A phenylalanine, followed in its loop by a histidine and a proline, marks the site on this target, an EfeO-type cupredoxin-like domain-containing protein from Alphaproteobacteria. The design is a helical minibinder of 82 residues. Structures and outcomes alike are computed, not measured: each change is judged by how a predictive model rates the interface.

Target sequence: MPLSRRQFLLAASIAPFSAGLATSANATTTHEVSIEGFAFSPASLSIAAGDTVTFTNNDAAPHTATAQSAGLDTGTLNSGDSESLTFNTPGTFAYRCRFHPAMRGTVTVT

Starting binder: SAIERVRERIPSPRMRKVAIEYLRAVPSPRLQERIADRVLDAIEREGEGAATPKEEQRQLFRFMKIGARVEEEFEEEEAAAQ

A model of the two together, with the target as the first chain:
Amino acid sequence: MPLSRRQFLLAASIAPFSAGLATSANATTTHEVSIEGFAFSPASLSIAAGDTVTFTNNDAAPHTATAQSAGLDTGTLNSGDSESLTFNTPGTFAYRCRFHPAMRGTVTVT
Amino acid sequence: SAIERVRERIPSPRMRKVAIEYLRAVPSPRLQERIADRVLDAIEREGEGAATPKEEQRQLFRFMKIGARVEEEFEEEEAAAQ
Repeated sequence: MPLSRRQFLLAASIAPFSAGLATSANATTTHEVSIEGFAFSPASLSIAAGDTVTFTNNDAAPHTATAQSAGLDTGTLNSGDSESLTFNTPGTFAYRCRFHPAMRGTVTVT
Repeated sequence: SAIERVRERIPSPRMRKVAIEYLRAVPSPRLQERIADRVLDAIEREGEGAATPKEEQRQLFRFMKIGARVEEEFEEEEAAAQ
């Protein structure tokens, strides 16, 4: 009983989708930034090129994360909203909330 | 104080919570008072007529723009006084 089901799962995992496993081993990483108290946490983040940063707004006020030099913008995040930005170009990118310019963060992409 | 005035005089619970949250993040008491003055004046002028979630959302954005505008004005005044 257990041997026949184990055999099928192992074969399916290995044979048809081995490229998927290699892709996962080389897949990009998703990083989390929380928006709370009119601040980004962490305010400084280091990522690899091609990685994604997910911004979650935990404030009642609406916010954005706008990286002007990278041409990236989450758009308006209402309370509880999340949005992701992918950073493909190495560099240091300052970002801020467009509604609250004193809210700043930095993403360093290598 | 600015936070006490906002708590007492903003009738919408959501607008009140957002206003208090924002004022707590502002580092200058003088800037806090200016933001509160401008927000309370705007709310009195516009009324509390948010009948739908979409209308309430627009009022929140107006409030946030008021705060940002007051911060810019405050910074410009500080620079001009140099």

Every replacement is made in the binder, on the best design so far, called the parent.

## Trial 1

What follows from changing valine 18 to isoleucine and aspartate 41 to arginine?

Prediction: The variant ranks far better and becomes the parent. The starting binder cannot be placed reliably, but now Ile18, on helix 2, rests against target Ala60 and Ala61. Its extra carbon may fill space beside these small side chains. Arg41, on helix 3, makes no lasting contact, though either replacement could contribute.

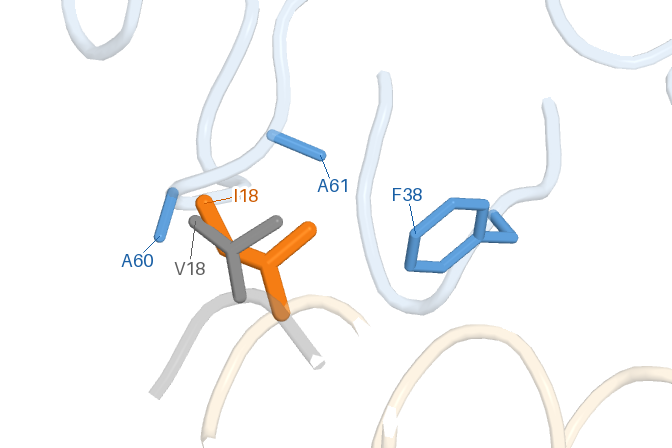
Valine 18 (gray) to isoleucine (orange), with target Phe38, Ala60 and Ala61 (blue). Dashes in these pictures mark polar contacts in a single prediction; the discussion ignores those that don't recur across predictions.

## Trial 2

How do glutamate 21 to aspartate and tyrosine 22 to asparagine fare?

Prediction: They come out far behind. On the parent's helix 2, Glu21 grazes target Phe38, while Tyr22 lies against target Phe38 and His100. The variant has no dependable placement, plausibly because small, polar asparagine cannot cover those rings.

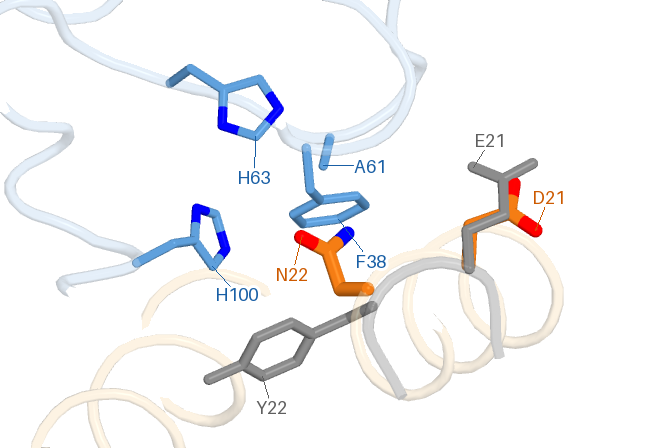
Tyrosine 22 to asparagine and glutamate 21 to aspartate, overlaid on the parent's pose, with target Phe38 and His100.

## Trial 3

What about arginine 14 to methionine, isoleucine 18 to arginine and glutamine 57 to tyrosine?

Prediction: The set is predicted to be severely damaging, and the binding mode becomes uncertain. Parent Arg14 has no regular partner, but Ile18 meets the target's alanine pair and Gln57 hydrogen-bonds to target Asn78. A long, charged arginine probably suits that small nonpolar patch poorly.

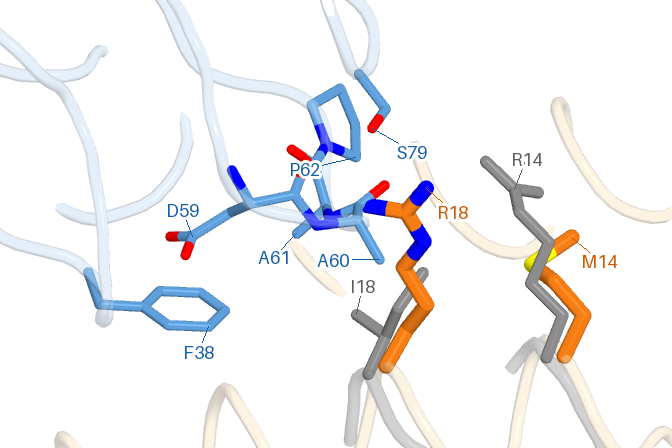
Isoleucine 18 to arginine and arginine 14 to methionine, overlaid on the parent's pose, with target Ala60, Ala61 and Pro62.

## Trial 4

Where do methionine 64 to tyrosine and glutamate 72 to glycine leave the design?

Prediction: It ranks far worse, with no trustworthy pose. On the parent's helix 4, Met64 fits against target Phe99 and His100, and Glu72 skims target Pro101. A rigid ring may not fit where flexible methionine does, and glycine may loosen the helix.

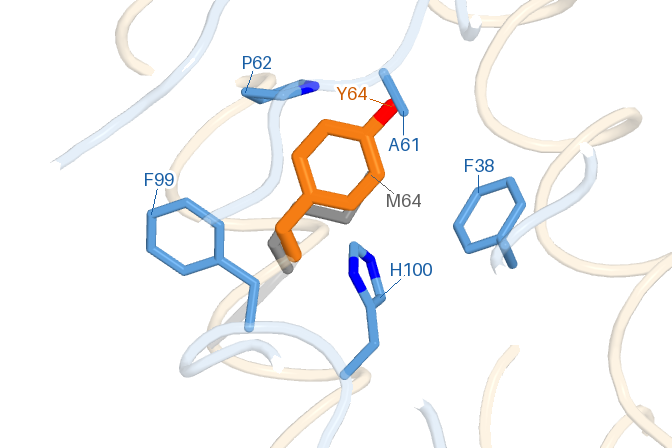
Methionine 64 to tyrosine, with target Pro62, Phe99 and His100.

## Trial 5

What happens with isoleucine 18 to valine and proline 29 to glutamate?

Prediction: The pair ranks worse. Val18 still reaches target Ala60 and Ala61, and position 29 stays off the interface. However, binder Phe61 loses target Thr76, binder Ala68 loses target Pro101, and binder Glu21 approaches the similarly charged target Asp59. This suggests a shift in how the binder sits.

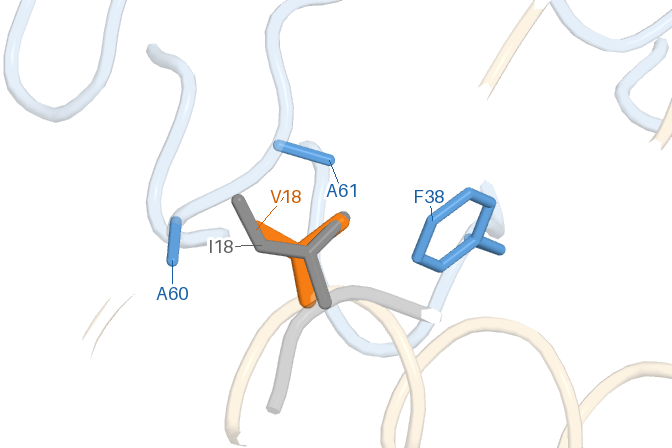
Isoleucine 18 to valine, with target Phe38, Ala60 and Ala61.

## Trial 6

How do glutamate 21 to glutamine and glycine 49 to proline compare with the parent?

Prediction: They come out ahead, and both are kept. Gln21 retains a light touch on target Phe38 and adds one on target Ala60. Removing a negative charge may help near target Asp59, while Pro49, which has no target partner, might stiffen its loop.

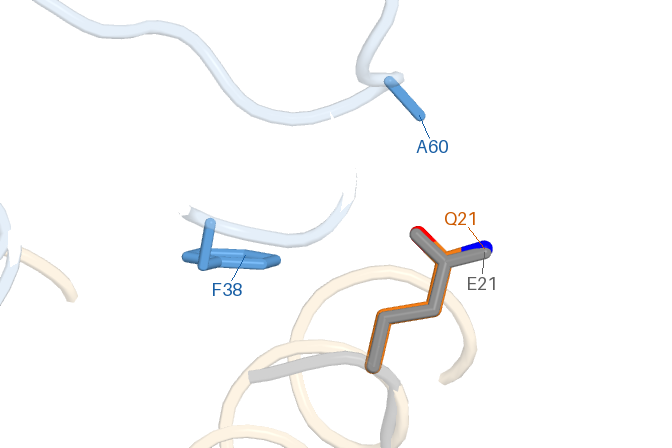
Glutamate 21 to glutamine, with target Phe38 and Ala60.

## Trial 7

What is the effect of isoleucine 18 to valine, glutamine 21 to leucine and tyrosine 22 to threonine?

Prediction: The variant falls far behind and cannot be positioned with confidence. All three parent residues face the target patch around Phe38 and Ala60. Threonine lacks tyrosine's ring and valine is smaller than isoleucine, so helix 2 probably covers less of it.

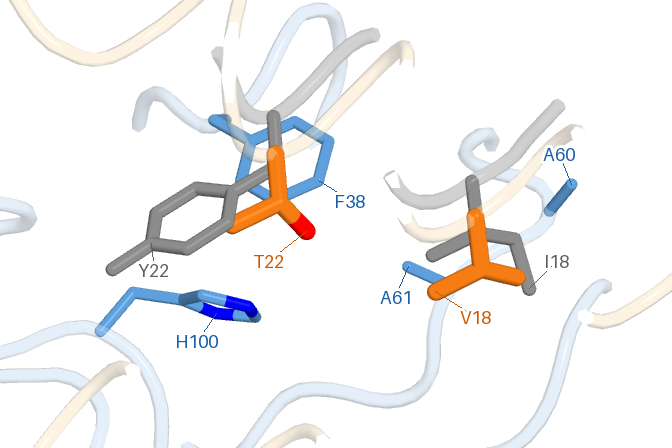
Isoleucine 18 to valine and tyrosine 22 to threonine, with target Phe38, Ala60, Ala61 and His100.

## Trial 8

What comes of glutamine 57 to asparagine and lysine 65 to glutamate?

Prediction: These helix 4 replacements are predicted to be advantageous together and carry forward. The shorter Asn57 gives up the hydrogen bond to target Asn78, but Glu65 lies against target Phe99, whereas lysine had no consistent contact. A negative charge may also suit the neighbouring target Arg98.

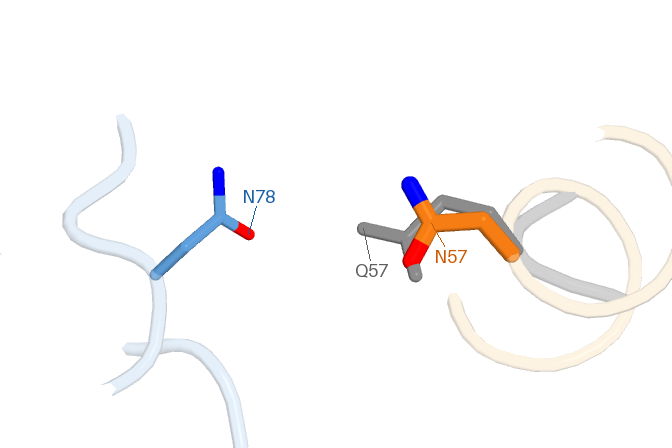
Glutamine 57 to asparagine, with target Asn78.

## Trial 9

How do phenylalanine 61 to histidine, glutamate 71 to arginine and glutamate 72 to aspartate rank?

Prediction: They rank far worse, leaving the pose unresolved. Parent Phe61 covers target Pro62, Thr76 and Phe99. Binder Glu71 leans on target Pro101, which Glu72 only brushes, and hydrogen-bonds to the backbone of target Ala102. Histidine may be too polar for its patch, and arginine may be repelled by the target's arginines.

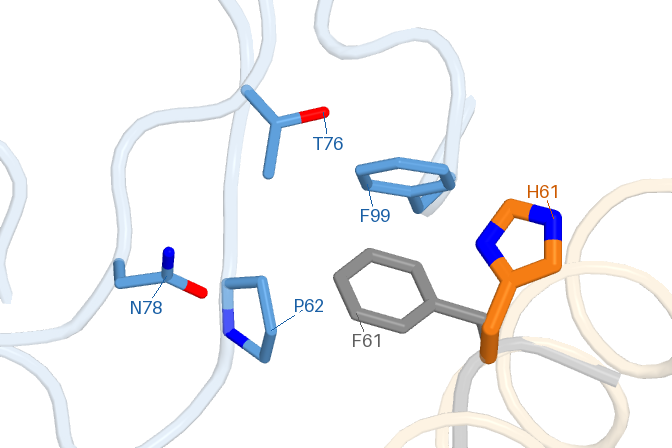
Phenylalanine 61 to histidine, overlaid on the parent's pose, with target Pro62, Thr76 and Phe99.

## Trial 10

What results from isoleucine 18 to valine, arginine 41 to glutamate and phenylalanine 61 to isoleucine?

Prediction: The combination comes out far behind. Val18 and Ile61 keep their predecessors' partners, and position 41 still has none. The losses lie further along helix 4: Ala68 leaves target Pro101, Glu71 loses its bond to target Ala102, and Glu75 loses a salt bridge with target Arg104. No single replacement can be blamed.

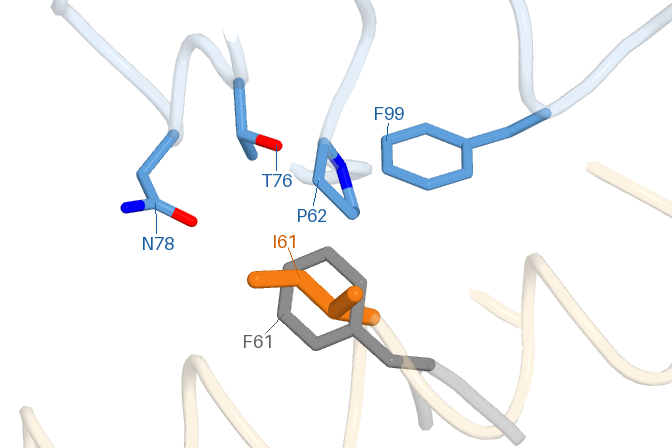
Phenylalanine 61 to isoleucine, with target Pro62, Thr76 and Phe99.

## Trial 11

What about leucine 60 to tyrosine with phenylalanine 61 to threonine?

Prediction: The pair is predicted to be highly damaging, and no reliable complex emerges. Both parent residues press on target Pro62, with Phe61 also reaching target Thr76 and Phe99. Tyrosine may crowd the proline, while threonine offers much less nonpolar surface.

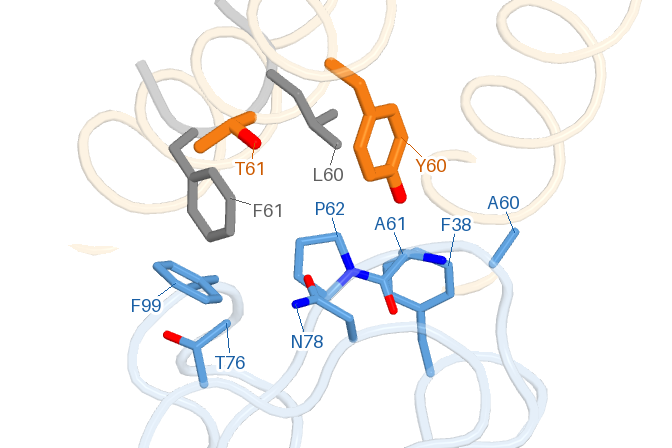
Phenylalanine 61 to threonine and leucine 60 to tyrosine, with target Pro62, Thr76 and Phe99.

## Trial 12

How does the design respond to isoleucine 18 to valine and arginine 45 to alanine?

Prediction: It ranks far worse, and its placement becomes doubtful. Parent Arg45, on helix 3, does not engage the target, so thinner packing of position 18 against target Ala60 and Ala61 is a plausible cause. Every return to valine so far falls behind, although always alongside other replacements.

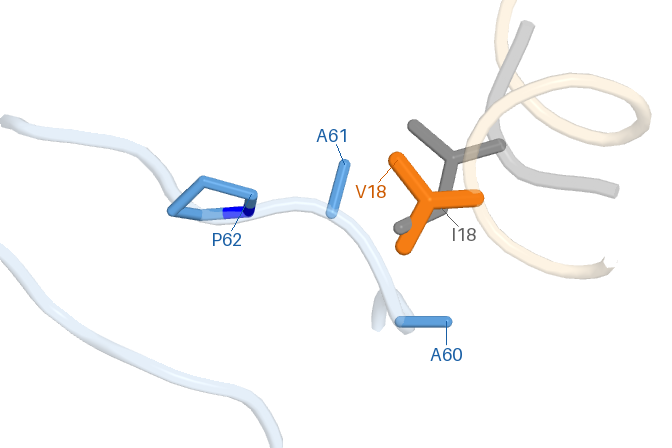
Isoleucine 18 to valine, with target Ala60, Ala61 and Pro62.

## Trial 13

Where do alanine 25 to leucine, phenylalanine 61 to isoleucine and phenylalanine 74 to valine lead?

Prediction: The variant comes out ahead and is the new parent. Leu25, on helix 2, offers target Phe38 a larger nonpolar partner than alanine did. Ile61 keeps target Pro62 and Phe99 but not Thr76, and position 74 remains unengaged. Binder Asn57 gains a hydrogen bond to target Asn78, while binder Glu71 loses its own to target Ala102. Ile61 also appears in trial 10, so the accompanying replacements evidently matter.

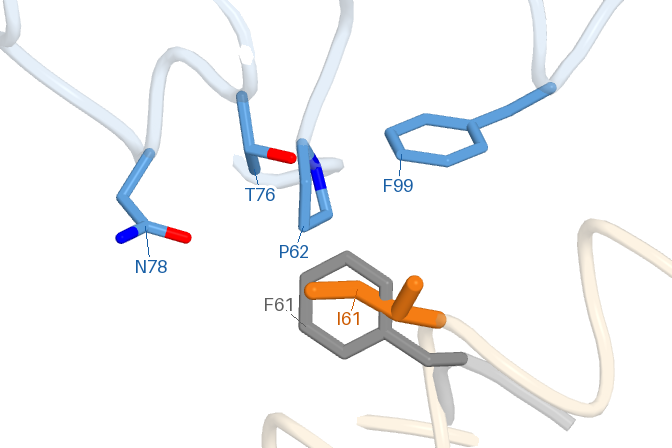
Phenylalanine 61 to isoleucine, with target Pro62, Thr76, Asn78 and Phe99.

## Trial 14

What do arginine 45 to alanine and phenylalanine 63 to tyrosine do?

Prediction: They are predicted to be tolerated, ranking about level, and the parent stays. Neither position holds a target contact before or after, which may explain the tolerance. Binder Met64 picks up target His100 without evident benefit.

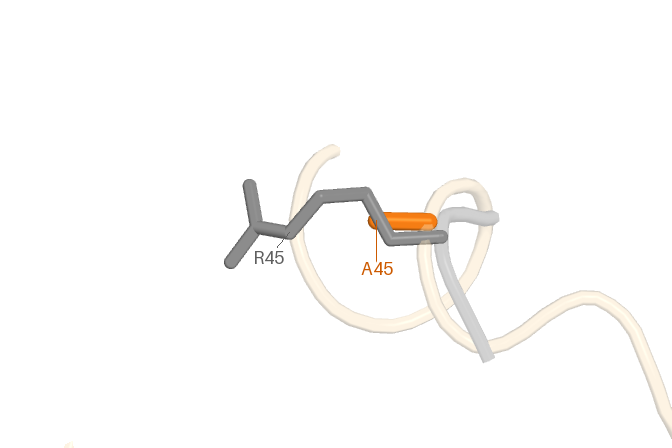
Arginine 45 to alanine, with no target residue near enough to draw.

## Trial 15

How do leucine 31 to alanine and alanine 50 to proline fare?

Prediction: They rank far worse. The contacts do not explain this: neither position engages the target, and binder Met64 merely adds target His100. Trimming a helix 3 leucine or constraining the loop might disturb the binder's own fold.

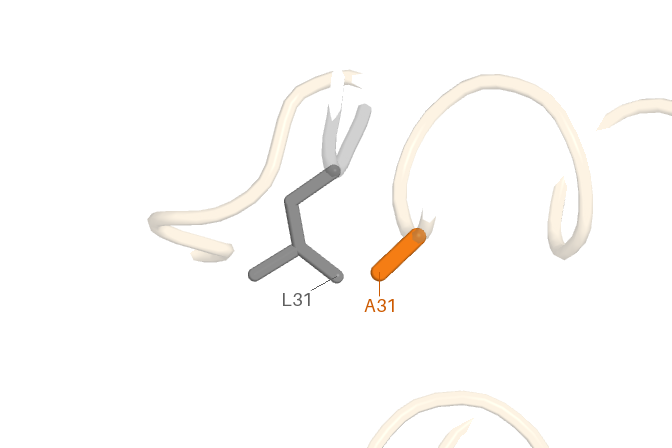
Leucine 31 to alanine, with no target residue near enough to draw.

## Trial 16

What follows from arginine 14 to valine, glutamine 21 to alanine and glutamate 75 to alanine?

Prediction: The design comes out far behind. Ala75 cannot form glutamate's salt bridges with target Arg96 and Arg104, probably the main loss. Val14 also drops faint contacts with target Ala60 and Pro62, while Ala21 still grazes target Phe38 and binder Ile61 gains target Thr76.

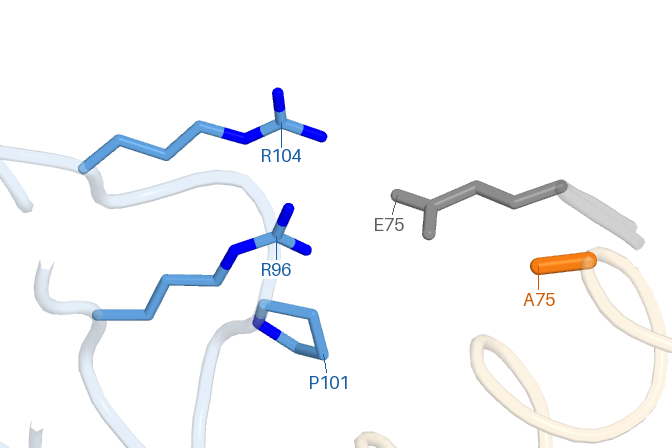
Glutamate 75 to alanine, with target Arg96, Pro101 and Arg104.

## Trial 17

What happens with isoleucine 10 to leucine and arginine 14 to lysine?

Prediction: The pair ranks worse. Loop position 10 stays off the target, Lys14 skims target Ala60 but no longer Pro62, and binder Met64 adds target His100. These small differences do not clearly account for the result.

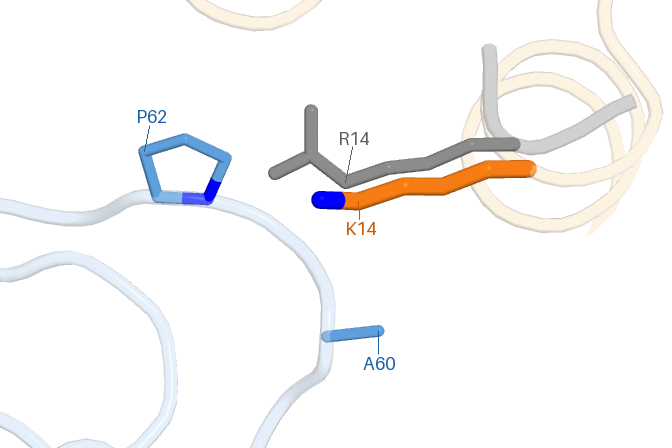
Arginine 14 to lysine, with target Ala60 and Pro62.

## What this target wants

The best design comes from trial 13 and also carries the replacements of trials 1, 6 and 8. It ranks far better than the start, with a confidently predicted interface.

Final binder: SAIERVRERIPSPRMRKIAIQYLRLVPSPRLQERIADRVLRAIEREGEPAATPKEENRQLIRFMEIGARVEEEVEEEEAAAQ

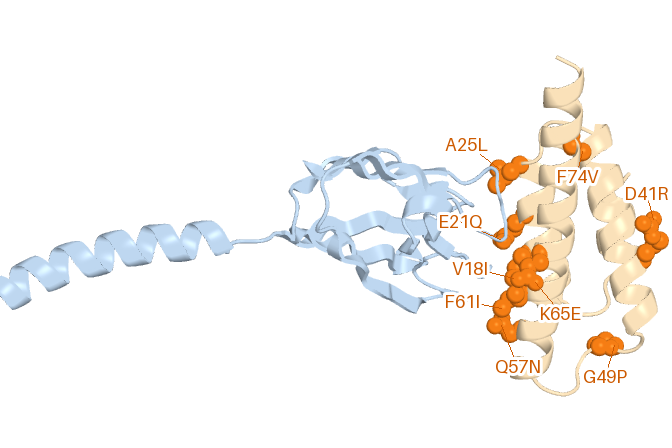
The final complex, with the target pale blue, the binder pale orange and side chains that differ from the start as orange spheres.

The predictions favor a largely nonpolar face across two binder helices, although no replacement is tested alone. On helix 2, they favor isoleucine at 18 against target Ala60 and Ala61, an aromatic Tyr22 against target Phe38 and His100, and leucine at 25 on target Phe38. On helix 4, hydrophobic Leu60, Ile61 and Met64 together cover target Pro62 and Phe99, while small Ala68 and the side chain of Glu71 meet target Pro101.

Polar binder residues complete the modelled interface. Asn57 hydrogen-bonds to target Asn78, and acidic side chains form salt bridges: Glu65 with target Arg98, and Glu75 with target Arg96 and Arg104.

The predictions disfavor designs with valine or arginine at 18, small polar residues at 22, histidine or threonine at 61, tyrosine at 60 or 64, or alanine in place of the acid at 75. They also suggest care away from the interface, where replacements can lower the ranking without removing any target contact.